# Substitutions at the interface between a nanobody and a DUF1952 protein

The target was a DUF1952 domain-containing protein from Chloroflexota, and the sequence used may represent a single domain. Its binding site comprised strand residues, adjoining loops and part of a helix. The binder was a 123-residue nanobody. All structures and substitution effects were computed rather than measured.

Target sequence: MFERIVRGIPLWLFREYIEQIGAEGKDDGWLHGEGWRARLTQIEDFEIGSLRVGQVRLEFEGEADSVAGAMAALEPKLMRGGG

Starting nanobody: QVQLVESGGGLVQAGGSLRLSCAASGATDSLFLMTWFRQAPGKEREFVAAVIFSDGITTYLPSVKGRFTISRDNAKNTVYLQMSSLKPEDTAVYYCGGLDYYTRRYDLDSFYWGQGTQVTVSS

Backbone model:
Amino acid sequence: MFERIVRGIPLWLFREYIEQIGAEGKDDGWLHGEGWRARLTQIEDFEIGSLRVGQVRLEFEGEADSVAGAMAALEPKLMRGGG
Amino acid sequence: QVQLVESGGGLVQAGGSLRLSCAASGATDSLFLMTWFRQAPGKEREFVAAVIFSDGITTYLPSVKGRFTISRDNAKNTVYLQMSSLKPEDTAVYYCGGLDYYTRRYDLDSFYWGQGTQVTVSS
Repeated sequence: MFERIVRGIPLWLFREYIEQIGAEGKDDGWLHGEGWRARLTQIEDFEIGSLRVGQVRLEFEGEADSVAGAMAALEPKLMRGGG
Repeated sequence: QVQLVESGGGLVQAGGSLRLSCAASGATDSLFLMTWFRQAPGKEREFVAAVIFSDGITTYLPSVKGRFTISRDNAKNTVYLQMSSLKPEDTAVYYCGGLDYYTRRYDLDSFYWGQGTQVTVSS
């Protein structure tokens, strides 16, 4: 299982990104792709000065190659704020 | 993965101006923000200013707002702190910090830090 904290992307958009790389939501609270699953959790905001920024915990579970592929597809979306 | 190098510190008289630079190198595409902190002798490191890379939003320590300006040169992955109307209480080591869009570590405070540059304001 891999875990990351991601900043500056709201939970709803983050979910869309995970679905775009091949996941489907199930009633177990996970987004399921082929050979992997991901879970998103809104956590306490990052604060610096007067600025507050949302943070989301991303958890990946599954086959190592499948998780690596999913993260590689996701990474460009995360690094540029969805851009 | 990201290296930060500060420059531009020195000795300046009260009321003077100084510009600090922080050059980022390495995996800089992952940077979410860059920031300046400072630490005076016997005190804890204090937030000074930050800039968010995606939209250029800035925030400042209230006591420096209006006197200090953080800015970014997008072409050079360099962030500046323009300091003016300097006061003796601004004397400190100034540290450049960087924070990624996501952390590869479990904990939430995964800043990259430079080595610091000394600013001394004499009366």

Residues are numbered sequentially along each chain, without an antibody numbering scheme. In the starting model, nanobody CDR3 ran alongside the target strand containing I5 and R7 and reached the helix bearing E75, L78 and M79. CDR1, CDR2 and the framework met the target segment from F46 to V53. Each step modified the parent sequence, meaning the best design up to that point, and was compared with it. Substitutions always refer to the nanobody.

## 1. A50W+Y101I

A50 in CDR2 lay against target I48, while Y101 in CDR3 formed a backbone hydrogen bond with target R7 and touched M79 and R80. The predicted outcome for target engagement was a loss, and the pair was discarded. No reliable binding arrangement emerged. Tryptophan may have crowded the space beside target I48, but its effect could not be separated from that of isoleucine.

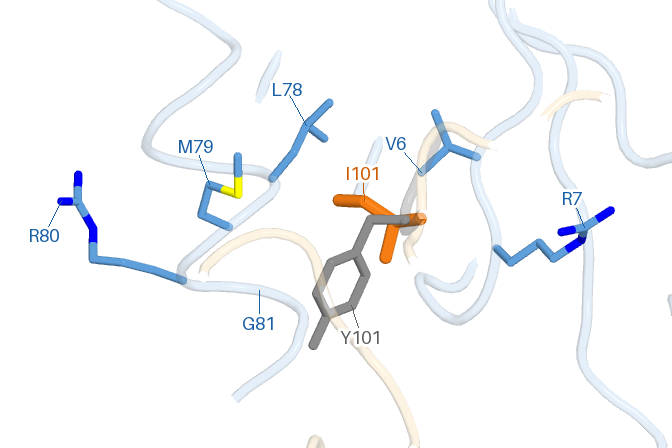
Y101I beside target R7, L78, M79 and R80, with the old side chain in gray, the new one in orange and target residues in blue. The close-ups each come from a single predicted structure, whose polar contacts are dashed; the discussion ignores those that don't recur across predictions.

## 2. Y102I

Y102 in CDR3 touched target R4, V6, M71, E75, L78 and M79, and hydrogen-bonded to E75. The variant was predicted to gain affinity and became the parent sequence. Isoleucine gave up that bond and the M79 contact but kept the rest. Nanobody F32 gained contact with target F46, and nanobody T103 a hydrogen bond to target R7. A compact, β-branched residue probably suited this largely nonpolar pocket and the extended backbone of the loop.

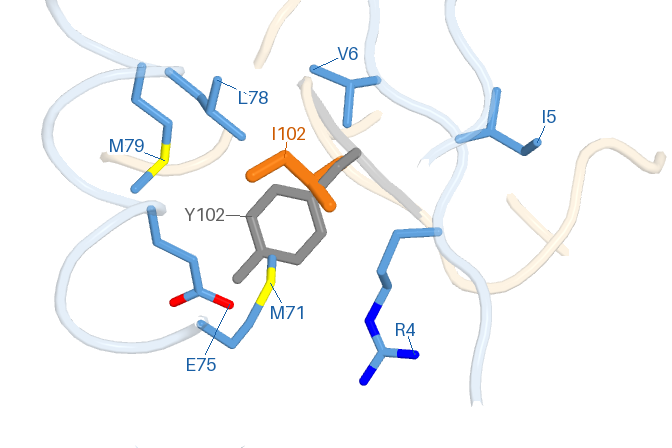
Y102I among target R4, V6, M71, E75, L78 and M79.

## 3. R105K

R105 in CDR3 only grazed target I5. The computed effect on binding was neutral, so arginine was retained. Lysine made the same marginal contact, as might be expected of a peripheral exchange between two long, positively charged side chains.

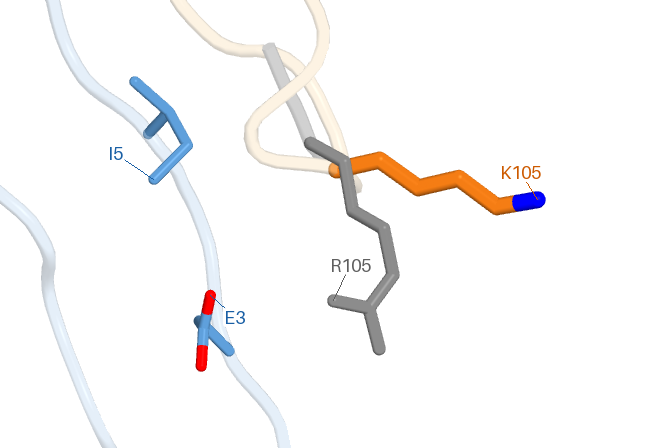
R105K near target E3 and I5.

## 4. Y101D+R104D

Y101 bonded to the backbone of target R7 and touched M79, while R104, also in CDR3, rested against the similarly charged target R4. Modelled binding showed a large loss relative to the parent sequence, which was kept. The complex could not be placed with confidence. Although aspartate at 104 removed a like-charge pairing, desolvating two short carboxylates and losing the larger side chains may have cost more.

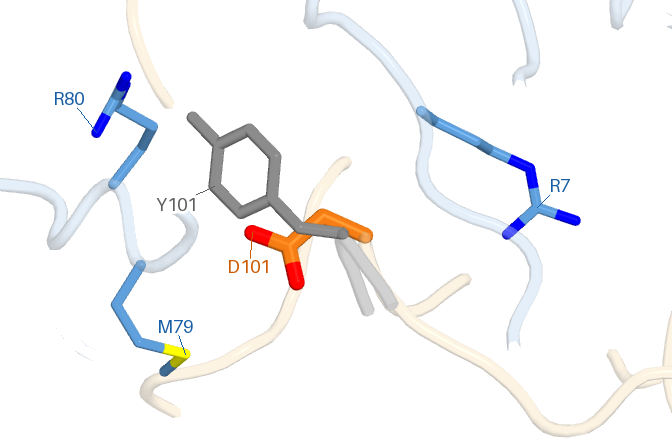
Y101D near target R7, M79 and R80.

## 5. T35Y

T35 in CDR1 made only glancing contact with target I48. The predicted outcome was a loss, and the substitution was dropped. Tyrosine did reach target I48, but nanobody F32 and L33 both left target F46, and F32 moved from target R7 toward G8. The ring apparently gained its own contact by displacing its neighbours.

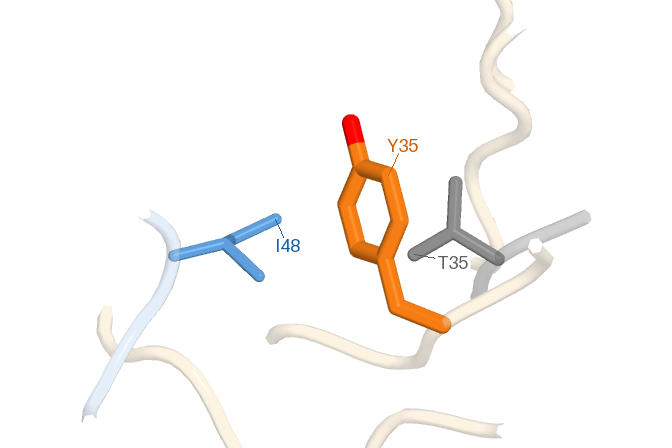
T35Y beside target I48.

## 6. L33Y+T103M+Y106I

L33 in CDR1 and Y106 in CDR3 both touched target F46, and T103 hydrogen-bonded to target R7 and, backbone to backbone, to I5. The variant was predicted to lose much of its affinity and was rejected. It yielded no dependable model of the complex. Disturbing the strand pairing and the surroundings of target F46 together may have been responsible.

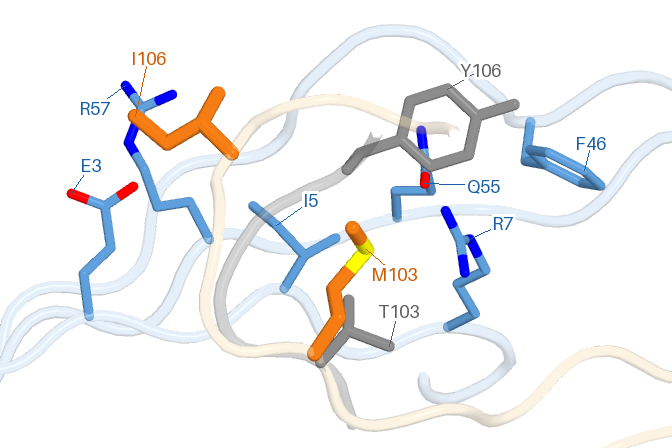
T103M and Y106I near target I5, R7 and F46.

## 7. T103W

Here T103, with its hydrogen bonds to target I5 and R7, was replaced alone. The computed effect was strongly negative, and threonine stayed. No convincing bound arrangement was found, suggesting that an indole ring was too bulky where the two backbones paired.

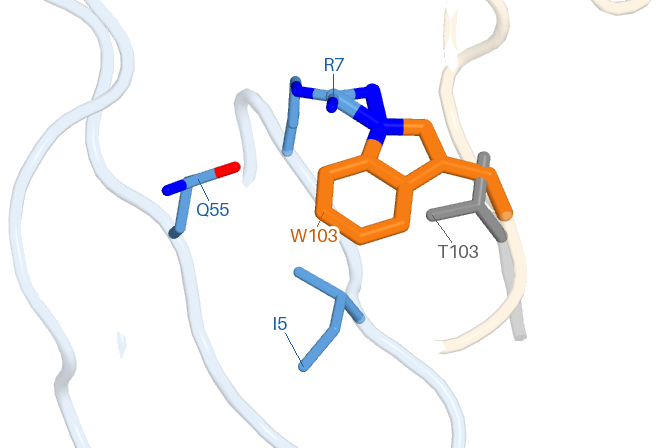
T103W near target I5, R7 and Q55.

## 8. T59I+T103D+R104Y

T59 in CDR2 hydrogen-bonded to both the backbone and side chain of target S50 and touched L51. T103 bonded to target I5 and R7, and R104 lay against target R4. Predicted binding fell far below that of the parent sequence, and nothing was carried forward.

D103 formed a salt bridge with target R7 and Y104 a hydrogen bond with target E75. However, I59 made no stable contact, and nanobody F32 and L33 lost target F46. The new polar pairs may not have compensated for these losses, particularly that of the threonine hydroxyl beside target S50.

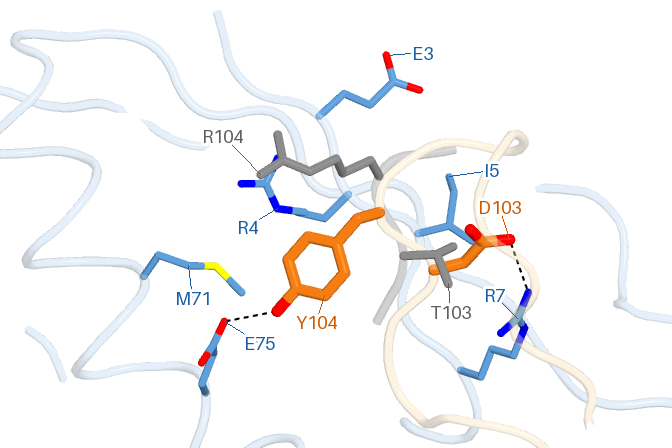
T103D and R104Y near target R4, I5, R7 and E75.

## 9. D100E+I102H+Y106R

In CDR3, the backbone of D100 bonded to target R7, I102 occupied the pocket around target V6, and Y106 touched target F46. The predicted outcome was a large loss, and the set was discarded. With the bound position unresolved, the cause remained uncertain, although two residues making nonpolar contacts had been replaced by more polar ones.

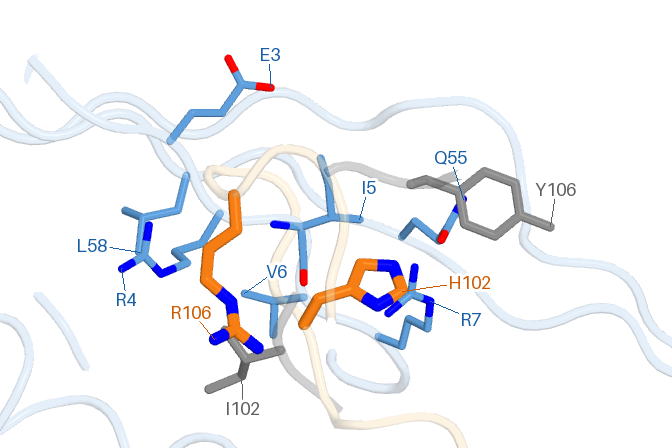
I102H and Y106R near target R4, I5, V6 and R7, with the variant superimposed on the earlier design's pose.

## 10. I102L

I102 contacted target R4, V6, M71, E75 and L78. The leucine variant was predicted to lose affinity sharply and was not retained. No trustworthy complex was obtained, so contacts could not explain the size of the loss. Because the two residues are isomers, side-chain shape or the strand preference of isoleucine probably mattered more than hydrophobicity.

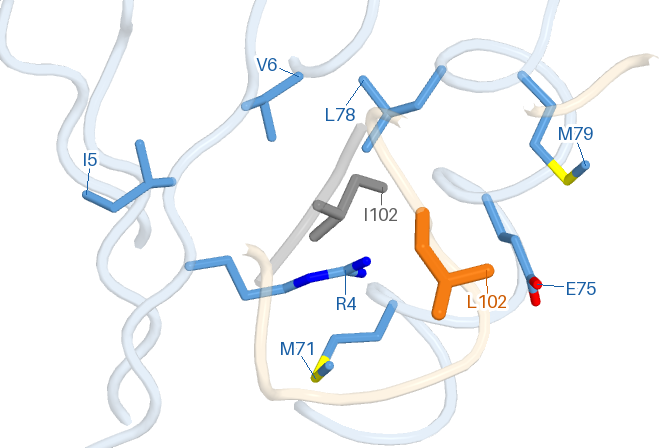
I102L among target R4, V6, M71, E75 and L78.

## 11. D100S+Y101S

Both D100 and Y101 bonded to target R7 through their backbones, and Y101 also touched target M79. The modelled effect was strongly negative, leaving the parent sequence unchanged. The binding mode became uncertain. Serine could in principle make the same backbone bonds, so two small residues may have left the loop too flexible or poorly supported.

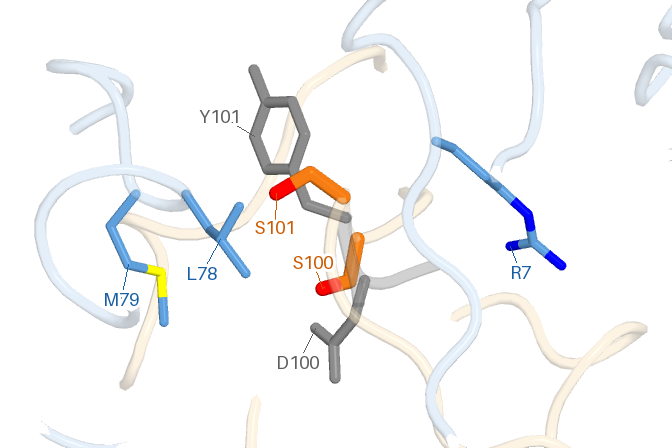
D100S and Y101S near target R7, L78 and M79.

## 12. I52D

I52 in CDR2 rested against target L51. Computed binding was far poorer than for the parent sequence, and isoleucine was kept. The variant had no well-defined position on the target, plausibly because a carboxylate is costly to bury against leucine.

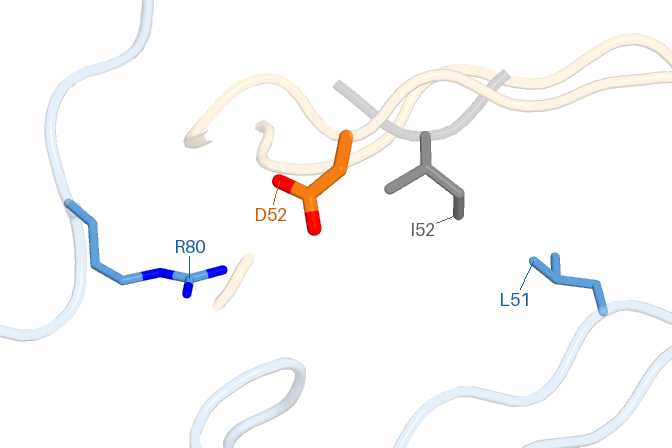
I52D near target L51 and R80.

## 13. F32L+I52L+I102T

F32 in CDR1 touched target R7, F46 and V53, I52 met target L51, and I102 filled the pocket at target V6. The predicted outcome was essentially no change, and the parent sequence stood.

L32 retained only target R7, whereas L52 preserved the contact with target L51. T102 touched target V6 and hydrogen-bonded to the backbone of I5. Threonine shares the β-branching of isoleucine, and its new bond may have helped offset the reduced packing.

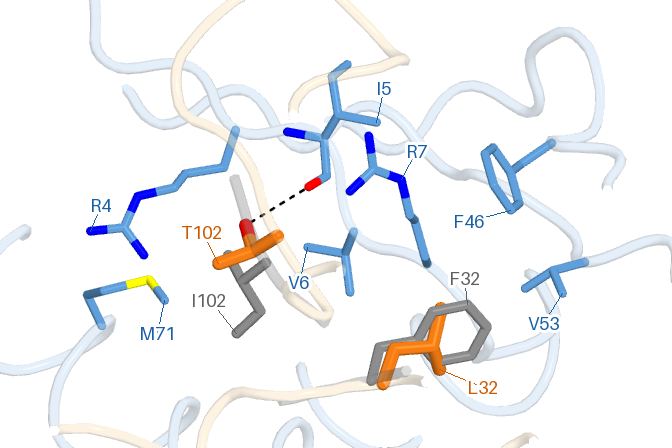
I102T and F32L near target I5, V6, R7, F46 and V53.

## 14. L99R

L99 in CDR3 lay against target R7 and F46. The variant was predicted to lose affinity heavily and was rejected. No credible complex was modelled. Arginine would have brought a positive charge next to target R7 while removing a nonpolar partner for F46, either of which could account for the result.

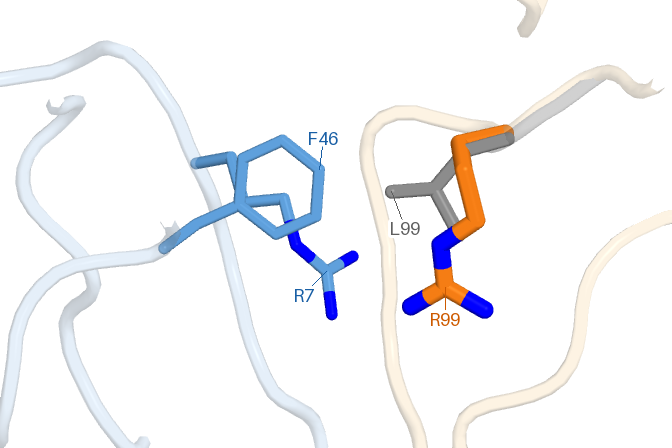
L99R near target R7 and F46, with the variant superimposed on the earlier design's pose.

## 15. T103M

T103, hydrogen-bonded to target I5 and R7, now received methionine alone. The computed effect was negative, and the substitution was dropped. M103 kept the backbone bond to target I5 and lay against I5 and R7, but lost the hydrogen bond to R7. A long, unbranched residue may have supported the paired strand less well, despite its added contacts.

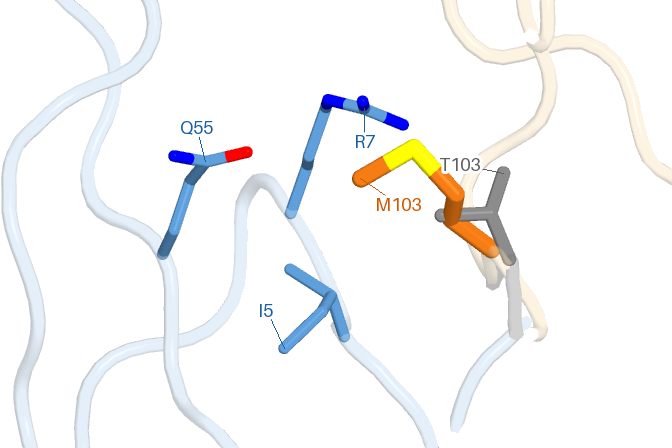
T103M beside target I5, R7 and Q55.

## 16. Y106M+F111V

Y106 and F111, both in CDR3, touched target F46. Modelled binding showed a loss relative to the parent sequence, so both were retained. M106 only brushed target I5, V111 made no lasting contact, and nanobody F32 and L33 also lost target F46. Removing both rings appeared to dismantle the hydrophobic cluster around that residue.

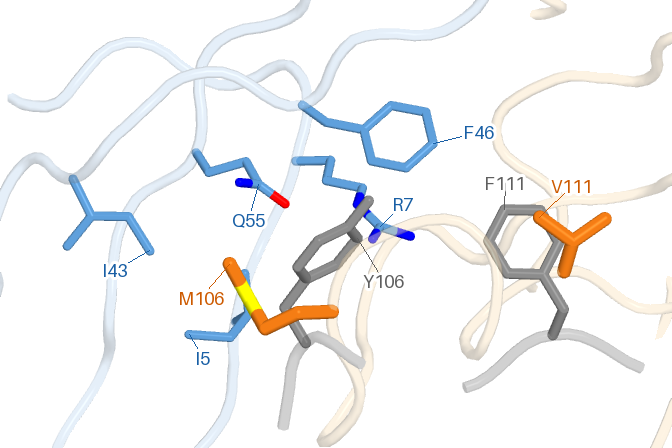
Y106M and F111V near target I5, R7 and F46.

## 17. F32L+T103P+Y106D

F32 touched target R7, F46 and V53, T103 bonded to target I5 and R7, and Y106 met target F46. The predicted outcome was a loss, and the set was discarded.

The nanobody shifted on the target. L32 touched target R7 and G8, D106 lost contact, and nanobody T59 lost target L51 and its bond to the S50 backbone. P103 lay against target I5 and R7 without hydrogen-bonding. Proline lacks an amide hydrogen, which probably weakened the strand pairing, although the other substitutions may have contributed.

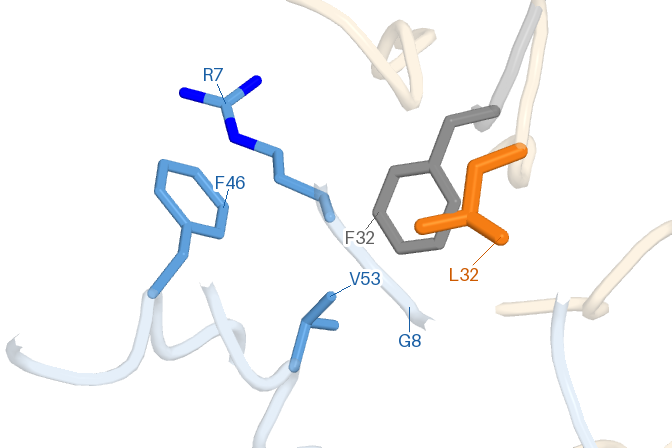
F32L near target R7, G8, F46 and V53.

## 18. D55S+D100L+T103V

D55 in CDR2 had no stable target contact, D100 bonded through its backbone to target R7, and T103 bonded to target I5 and R7. The variant was predicted to gain substantial affinity and became the parent sequence.

S55 remained out of contact. L100 and V103 preserved the backbone bonds, although the bond from position 103 to target R7 disappeared. Nanobody L108 gained target I5, and L33 and F111 gained target I48, while F32 and L33 left target F46. Valine kept the shape of threonine, and a less polar CDR3 may have settled better against the strand, but no single substitution could be credited.

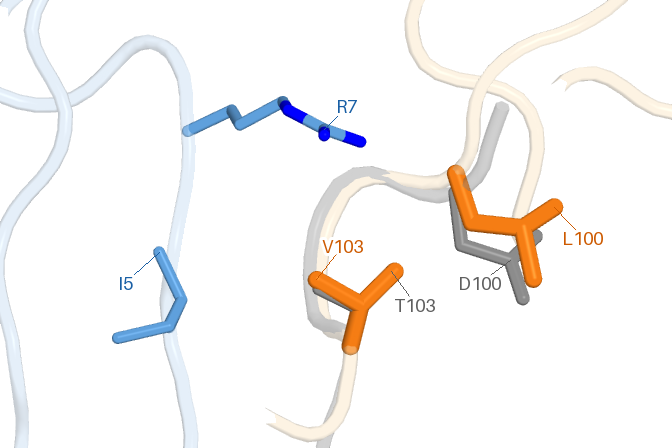
T103V and D100L beside target I5 and R7.

## 19. I57A+Y101Q

I57 in CDR2 scarcely reached target L51, while Y101 bonded to the backbone of target R7 and touched M79 and R80. The computed effect was positive, and both substitutions were kept.

A57 sat against target L51. Q101 retained the backbone pairing and added hydrogen bonds to the backbones of target R7 and L78. Nanobody L33 regained target F46, and A50 gained target I48. Alanine may have allowed a closer approach while glutamine bridged strand and helix, though neither was tested alone.

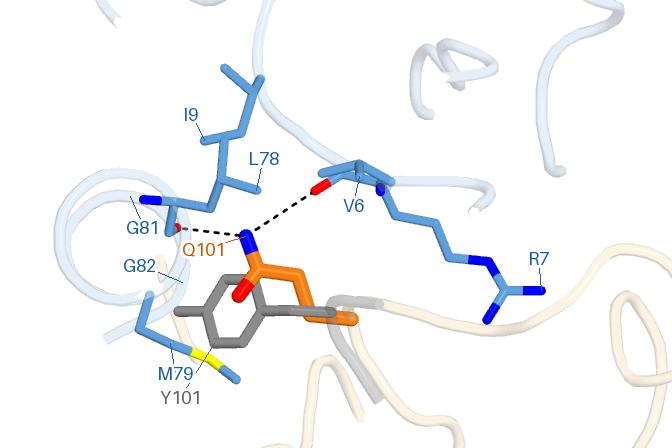
Y101Q among target V6, R7, I9, L78 and M79.

## The final design and the preferences of the target

The best design was that of step 19, carrying D55S+I57A+D100L+Y101Q+Y102I+T103V. Its interface was modelled with confidence, and its predicted binding was far better than that of the starting nanobody.

Final nanobody: QVQLVESGGGLVQAGGSLRLSCAASGATDSLFLMTWFRQAPGKEREFVAAVIFSSGATTYLPSVKGRFTISRDNAKNTVYLQMSSLKPEDTAVYYCGGLLQIVRRYDLDSFYWGQGTQVTVSS

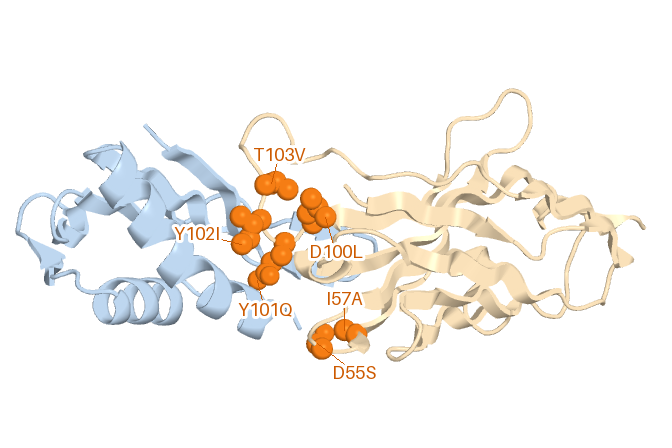
The final complex, with the target in pale blue, the nanobody in pale orange and side chains that differ from the start as orange spheres.

The predictions favored a CDR3 that paired with the target strand, with nanobody positions 100, 101 and 103 bonding through their backbones to target R7 and I5. Isoleucine suited position 102, in the pocket formed by target R4, V6 and L78, and position 103 favored a small β-branched residue. Leucine at 100, glutamine at 101 and valine at 103 were supported only within combinations.

Around target F46, I48, L51 and V53, the models favored nonpolar partners, supplied by nanobody F32, L33, F47, A50, I52, A57 and L99, with the hydroxyl of T59 engaging target S50. The predictions argued against aspartate at 52, arginine at 99, leucine at 102, tyrosine at 35, methionine or tryptophan at 103, and removing both aromatic rings at 106 and 111. Overall, they favored side chains that fitted closely while preserving the backbone pairing and the neighbouring hydrophobic contacts.